Designing a minibinder for the Nitrosopumilus output domain-containing protein

The target is the Nitrosopumilus output domain-containing protein from Nitrososphaerota.

Target sequence: MISDSQENIRKALISFVVERVLLDVGKLALDDVGDRLYKKYRCYFSDCYEHPEYLREILYEIFGDGYNSITAKIQKRLADLQEEKPIAGFLKVLCS

Starting binder sequence: MNPRVKFALKAFRFLQSQFLDSGSSEASIYFLKKLIKNADNEKAQAEIAEEMRKAGFSRSSIVFLKQLAESMTPEEAEEFLKELDR

The two are predicted to dock like this:
């Protein structure tokens, strides 16, 4: 099945933002999240767009109650894009 | 304007807003244009990606720009570039 080209842009955009926020925390944090996404779900950062609940669970595993600061940073970077319903939907799940 | 081009422009402007300086923003335009012009040349795409890595672009930035270039038909890319230059 061929993905919608705009879906592919949204996947790449979400991956970019998630990776950028985690890199700002630290390279080790970025690698840890990536490793756990793959080991637990066979997923990459680009799959977080379709599975924000996986990302939320991994962030909670690593950062505990601090995961809210990470998801808040992701939400802040995407704030101007929230009028796009798929982006708003991603954030709703991620930040729940 | 074509809604697909409108979204592509919004996504690209978003990427530009994430850069720390205007040099990286201008480089993103340069590389995107090269990716668009070489959309069906896999060897050129690989060479452009390597240039981006050497210029300091992150892996996710490179993937993002490649996806933008690949997402548009030649007609849509023409419209996109016209709007980008306005």
């Amino acid at each position: 099945m061929i993905s919608d080209s705009q879906e592919n842009i949204r996947k790449a955009l979400i991956s970019f933002v998630v990776e950028r926020v985690l890199l700002d925390v630290g390279k080790l944090a970025l690698d840890d999240v990536g490793d756990r996404l793959y080991k637990k779900y066979r997923c990459y950062f680009s799959d977080c767009y379709e599975h924000p609940e996986y990302l939320r669970e991994i962030l909670y595993e690593i950062f505990g109650d601090g995961y809210n600061s990470i998801t808040a940073k992701i939400q802040k970077r995407l704030a101007d894009l929230q009028e796009e319903k798929p982006i708003a939907g991603f954030l709703k799940v991620l930040c729940s | 304007m074509n809604p697909r081009v409108k979204f592509a422009l919004k996504a690209f402007r978003f990427l530009q807003s994430q850069f720390l300086d205007s040099g990286s923003s201008e480089a993103s335009i340069y590389f995107l244009k090269k990716l668009i012009k070489n959309a069906d040349n896999e060897k050129a795409q690989a060479e452009i990606a390597e240039e981006m890595r050497k210029a300091g672009f992150s892996r996710s930035s490179i993937v993002f720009l490649k996806q933008l270039a690949e997402s548009m038909t030649p007609e849509e890319a023409e419209e996109f570039l016209k709007e980008l230059d306005r």

All structures and all effects of sequence changes are computed predictions, not measurements.

How does the starting binder respond to p.Lys10Val + p.Leu20Gln + p.Gln67Tyr? Its Lys10 touches target Leu81 and forms salt bridges with Glu83 and Glu84, Leu20 grazes target Arg20, and Gln67 meets target Ala12. The mutant is predicted to be harmful. It cannot be placed reliably on the target, so the lost positive charge is only one possible cause.

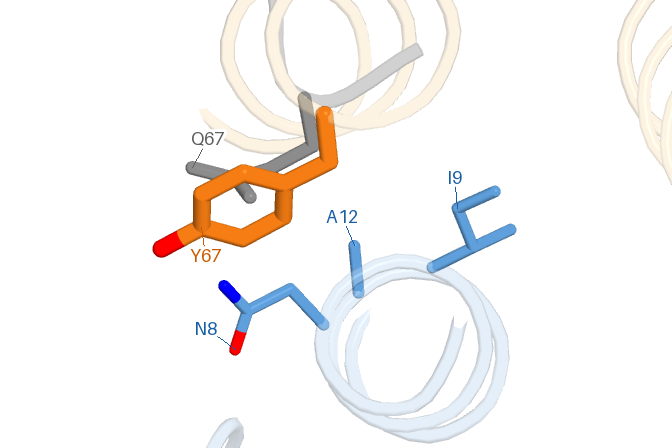
Close-up of p.Gln67Tyr, with the old side chain gray, the new one orange, and target Asn8, Ile9 and Ala12 blue. These views use one predicted model apiece and draw its polar contacts as dashes; the text goes by what most predictions agree on, which may be fewer bonds.

What about p.Lys10Ala + p.Ser60Asn + p.Ser61Gln + p.Ser71Arg? Besides that lysine, it replaces Ser60 and Ser61 near target Phe16, and Ser71 against target Ser5 and Ile9. By the model, it is far less likely to bind than the start, which remains the current lead. No dependable arrangement emerges; larger side chains may crowd the serine sites.

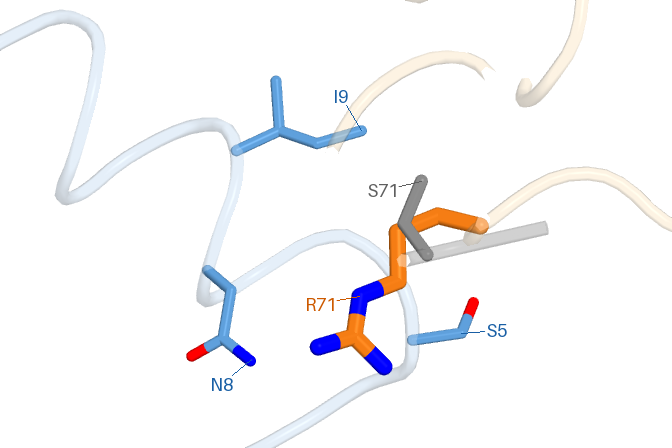
The change p.Ser71Arg beside target Ser5, Asn8 and Ile9.

Does p.Leu68Ile matter, given that binder Leu68 rests on target Ile9? It is predicted to be very helpful and becomes the current lead. Ile68 only brushes target Ile9, while binder Gln67 now reaches it. Branching closer to the backbone may let this helix settle better.

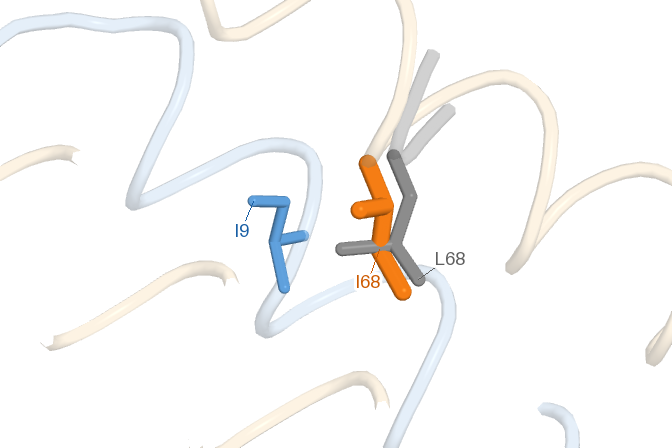
The change p.Leu68Ile beside target Ile9.

What follows from p.Phe14Tyr + p.Gln18Asn + p.Val63Asp? Binder Phe14 covers target Leu13, Val17 and Leu81; Gln18 touches target Phe16 and hydrogen-bonds to Arg20 and Arg77; Val63 grazes target Ala12. The set is predicted to be very harmful. Tyr14 and Asn18 both hydrogen-bond with target Arg77, but binder positions 18, 61 and 64 lose target Phe16. Added polarity may suit this greasy surface poorly.

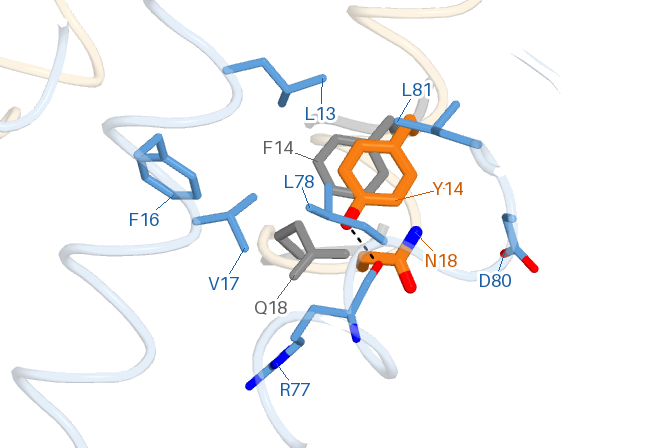
The changes p.Phe14Tyr + p.Gln18Asn near target Leu13, Phe16, Arg77 and Leu81.

How does p.Val63Ala + p.Phe64Tyr + p.Ile68Arg fare? Binder Phe64 lies on target Ala12, Leu13 and Phe16, while the other two skim target Ala12 and Ile9. This mutant is much less likely to bind, by the model. Its placement is uncertain, though burying a hydroxyl or a charge here could be costly.

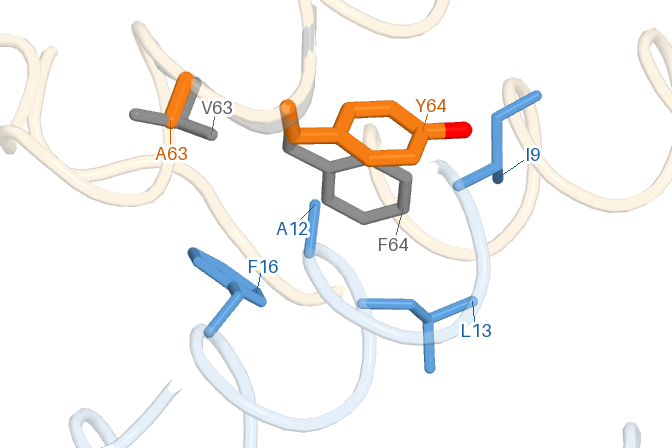
The changes p.Val63Ala + p.Phe64Tyr, overlaid on the earlier pose, with target Ile9, Ala12, Leu13 and Phe16.

And p.Pro3Phe + p.Arg4Leu + p.Gln67Trp? Binder Pro3 and Arg4 lightly touch the target's first few residues, and Gln67 sits against target Asn8, Ile9 and Ala12. These changes are predicted to be strongly harmful. Tryptophan may be too bulky, but without a trustworthy complex the cause stays open.

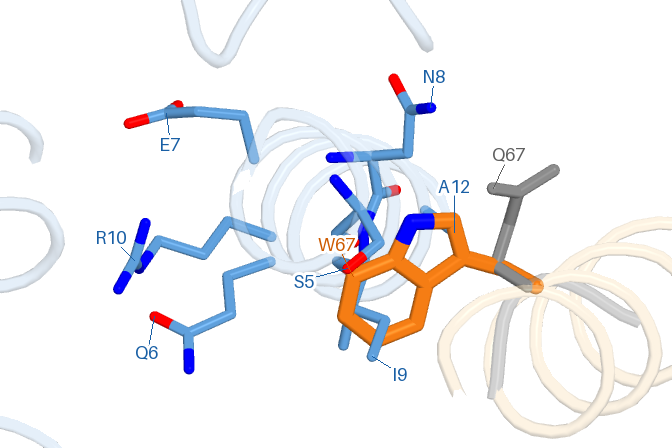
The change p.Gln67Trp, overlaid on the earlier pose, near target Asn8, Ile9 and Ala12.

What does p.Lys10Arg + p.Gln18Arg + p.Arg59His do? Binder Lys10 pairs with target Glu83 and Glu84, Gln18 with target Arg20 and Arg77, and Arg59 with target Glu19. By the model, binding becomes less likely. Arg10 keeps target Glu84 and Arg18 pairs with target Asp80, but His59 has no lasting partner and binder Phe64 loses target Phe16. The new salt bridge apparently does not repay the losses.

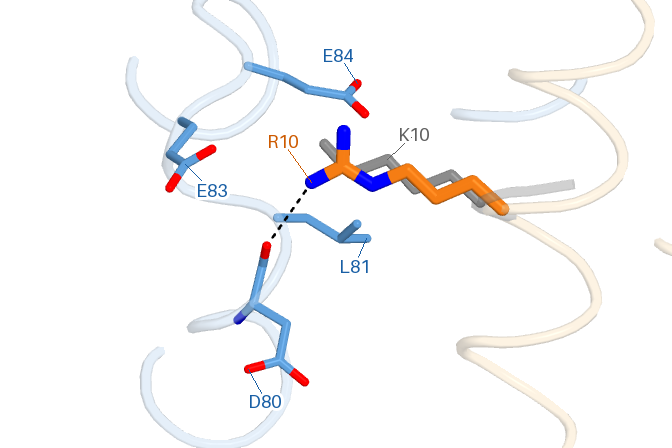
The change p.Lys10Arg with target Asp80, Leu81, Glu83 and Glu84.

What happens when p.Phe14Leu removes the ring covering target Leu13, Val17 and Leu81? The change is predicted to be harmful. Leu14 trades target Val17 for Phe16, and binder Lys10 loses its bridge to target Glu84. Leucine's shape may fit this patch less well.

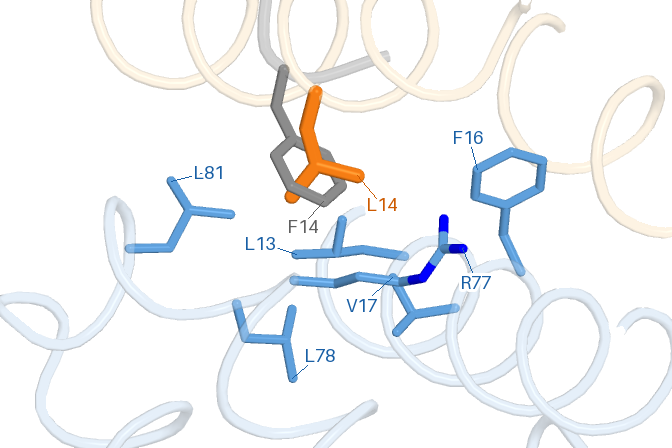
The change p.Phe14Leu among target Leu13, Phe16, Val17 and Leu81.

What is the effect of p.Asp21Asn, at a binder loop position with no stable target contact? It is predicted to be harmless, with no real gain, and is not kept. Asn21 also finds no partner, so the charge here probably matters little.

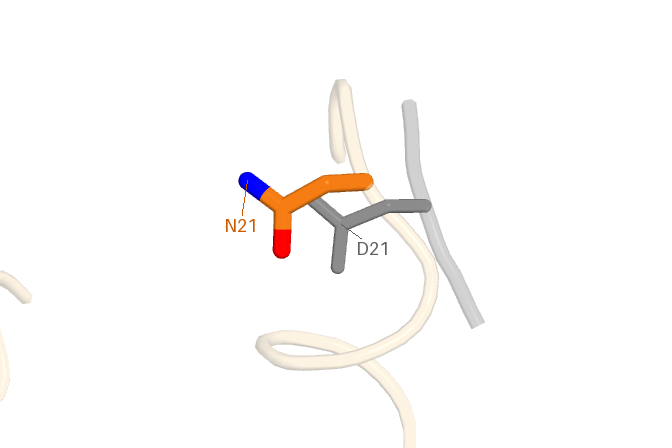
The change p.Asp21Asn, with no target residue close enough to draw.

How about p.Leu15Pro, where the binder's leucine leans on target Phe16? The mutant is far less likely to bind, by the model. Pro15 still touches that ring, but binder Phe64 loses it and Gln18 loses its hydrogen bond to target Arg77. Proline lacks a backbone amide hydrogen and probably distorts the first helix.

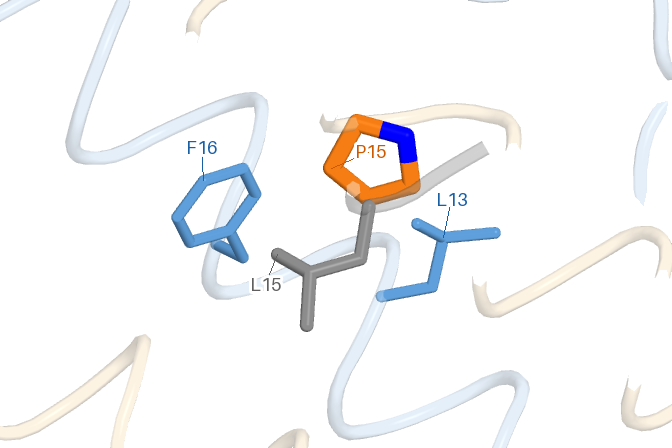
The change p.Leu15Pro beside target Leu13 and Phe16.

Where does p.Arg4Asp + p.Ser25Gln + p.Phe64Val take the design? Binder Arg4 skims the target's N-terminal end, Ser25 has no regular partner, and Phe64 covers target Ala12, Leu13 and Phe16. The combination is predicted to be helpful and becomes the current lead. Asp4 hydrogen-bonds to target Gln6, Gln25 stays unengaged, and Val64 keeps target Ala12 and Leu13. The new bond may contribute, but no change is tested alone.

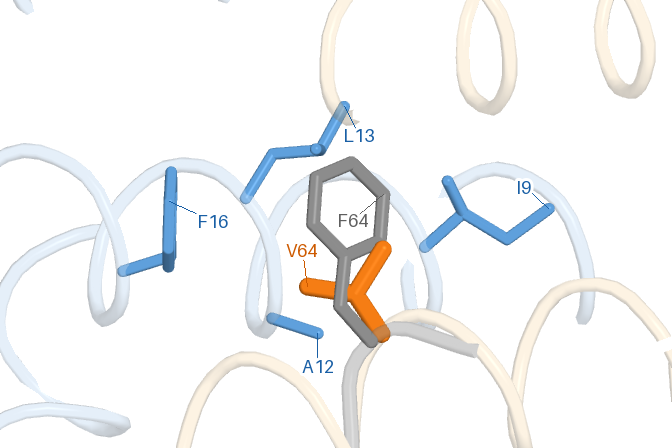
The change p.Phe64Val with target Ile9, Ala12, Leu13 and Phe16.

What comes of p.Phe14Ile + p.Val64Leu + p.Ser71Ala? Binder Phe14 now touches target Leu13, Val17, Arg77 and Leu81, Val64 meets target Ala12 and Leu13, and Ser71 meets target Ile9. By the model, this mutant is more likely to bind, and all three changes carry forward. Ile14 keeps target Leu13 and Leu81, and Leu64 adds target Phe16. Ala71 adds target Met1, Ser5 and a backbone hydrogen bond to Ile2, suggesting a closer fit along the binder's fourth helix.

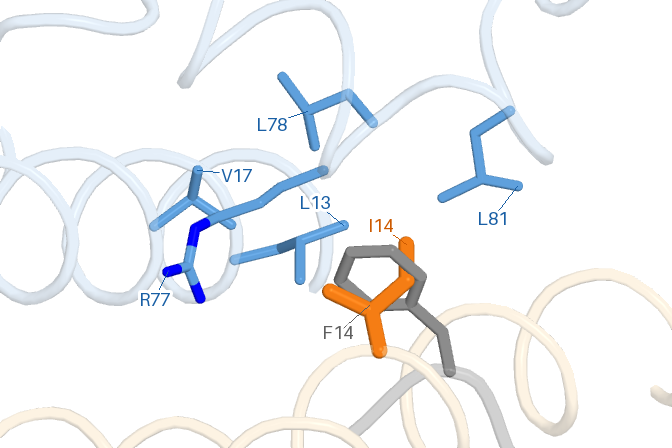
The change p.Phe14Ile among target Leu13, Val17, Arg77 and Leu81.

What if p.Ala71Ser restores serine where alanine contacts target Met1, Ile2, Ser5 and Ile9? The reversal is predicted to be harmful. Ser71 retains only target Ile9, and binder Asp4 loses target Met1. This isolates a benefit of alanine, perhaps from its nonpolar surface and preference for helices.

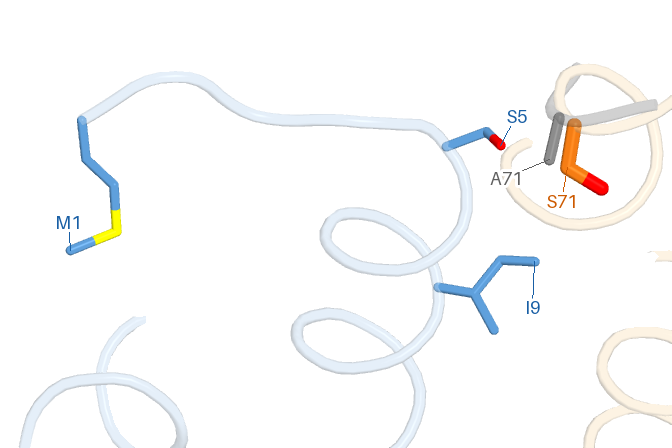
The change p.Ala71Ser beside target Met1, Ser5 and Ile9.

How does p.Ile14Val, shortening a side chain that rests on target Leu13 and Leu81, turn out? It is about as likely to bind, by the model, and the current lead keeps Ile14. Val14 touches target Leu13 and Phe16, so one hydrophobic contact may substitute for another.

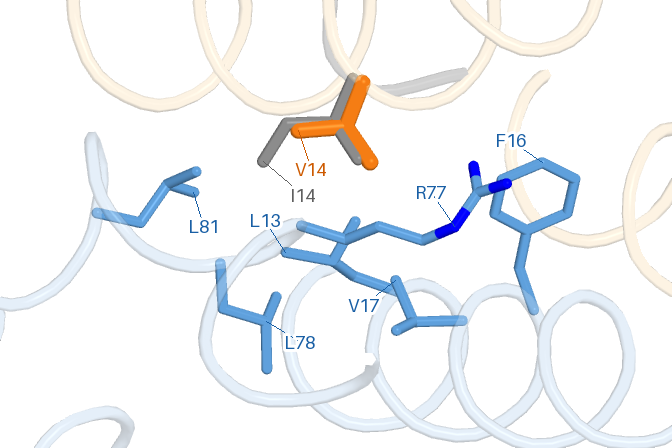
The change p.Ile14Val near target Leu13, Phe16 and Leu81.

What results from p.Phe7Met + p.Glu70Tyr + p.Glu76Ala? Binder Phe7 spans target Gln6, Ile9, Arg10, Leu81 and Glu84, Glu70 grazes target Ile2, and Glu76 hydrogen-bonds to the backbone of target Met1. The trio is predicted to be harmful. Met7 loses target Gln6 and Glu84, and neither Tyr70 nor Ala76 holds a contact. Reduced coverage at either site could be responsible.

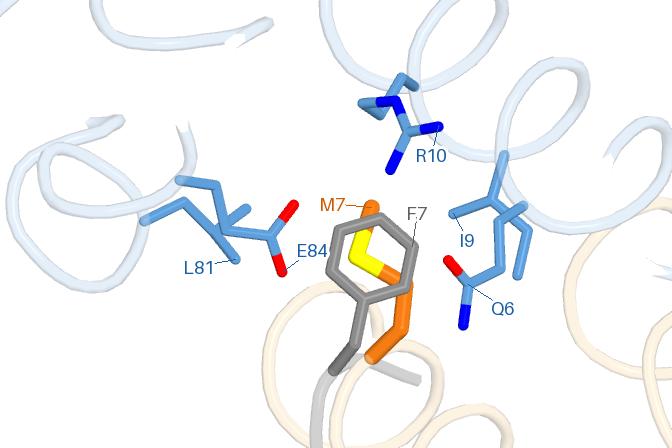
The change p.Phe7Met with target Gln6, Ile9, Arg10, Leu81 and Glu84.

How does p.Gln18Ala + p.Ala27Met + p.Leu32Met + p.Ser61Tyr compare? Binder Gln18 touches target Phe16 and Arg20 and hydrogen-bonds to Arg77, Ser61 touches target Phe16, and positions 27 and 32 lack lasting target contacts. The mutant is predicted to be helpful and becomes the current lead. Ala18 gives up the hydrogen bond, Tyr61 stays on target Phe16, and the methionines remain unengaged. Binder Phe19 gains target Phe16 and Arg20, while Ser60 bonds to target Glu19. Fuller enclosure of target Phe16 may explain the joint gain.

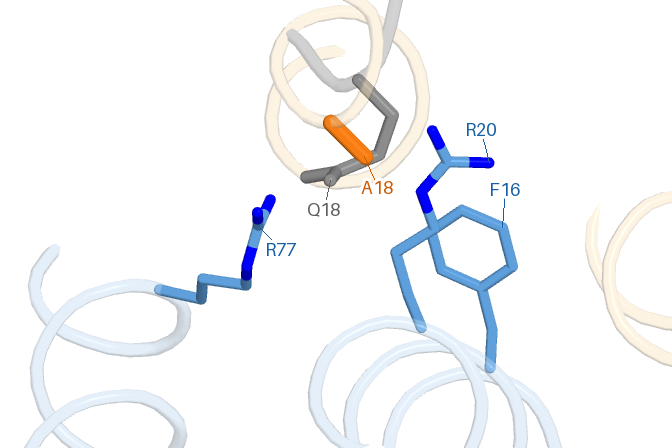
The change p.Gln18Ala beside target Phe16, Arg20 and Arg77.

Does p.Met72Ile, in a binder loop brushing target Met1, shift the balance? It is predicted to be harmless but no better, and is not adopted. Ile72 has no persistent contact. The recent links from binder Phe19 to target Phe16 and from Ser60 to target Glu19 vanish, suggesting that neither is essential.

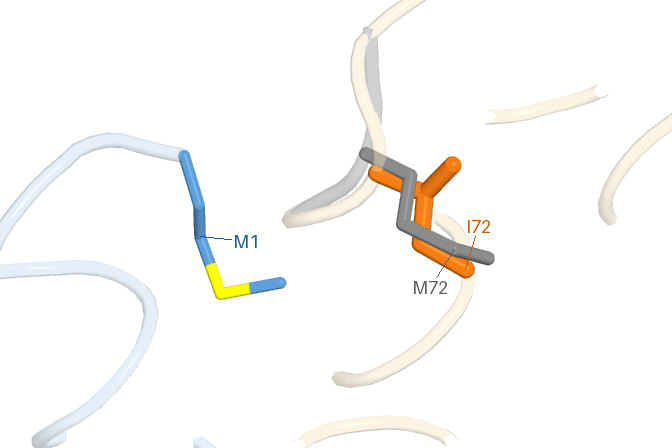
The change p.Met72Ile near target Met1.

What does p.Leu64Tyr do where leucine sits on target Ala12, Leu13 and Phe16? By the model, it makes binding far less likely. Tyr64 loses target Phe16, and binder Ile14 loses target Leu13 and Leu78. Since earlier designs accommodate phenylalanine here, the hydroxyl's polarity or extra length is a plausible cause.

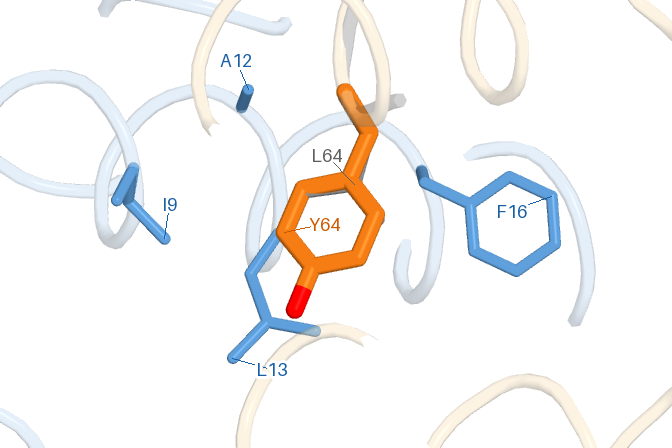
The change p.Leu64Tyr with target Ile9, Ala12, Leu13 and Phe16.

The best design carries p.Arg4Asp + p.Phe14Ile + p.Gln18Ala + p.Ser25Gln + p.Ala27Met + p.Leu32Met + p.Ser61Tyr + p.Phe64Leu + p.Leu68Ile + p.Ser71Ala. By the model, it is far more likely to bind than the start, and its interface is confidently predicted.

Final binder sequence: MNPDVKFALKAFRILQSAFLDSGSQEMSIYFMKKLIKNADNEKAQAEIAEEMRKAGFSRSYIVLLKQIAEAMTPEEAEEFLKELDR

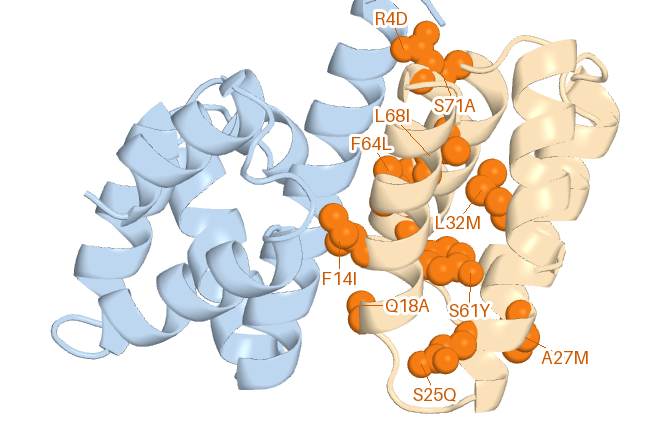
The final complex, with the target pale blue, the binder pale orange, and side chains that differ from the start as orange spheres.

The predictions favor a binder whose first and fourth helices cover target Ile9, Ala12, Leu13, Phe16 and Leu81 with mostly nonpolar side chains. On the binder, that means the broad ring of Phe7, isoleucine or valine at 14, leucine at 64, and Leu15, Ala18 and Tyr61 around target Phe16. Beta-branched Ile68 and small Ala71, both beside target Ile9, have direct support from single changes. At the rim, binder Asp4 and Glu76 hydrogen-bond to the target's N-terminal end and Lys10 to the backbone of target Asp80, though their support comes only from combined changes.

The predictions disfavor proline at binder position 15, tyrosine at 64, serine at 71, and leucine in place of Phe14. More tentatively, because other changes accompany them, they also disfavor aromatic rings at 67, arginine at 68 or 71, and replacing Lys10.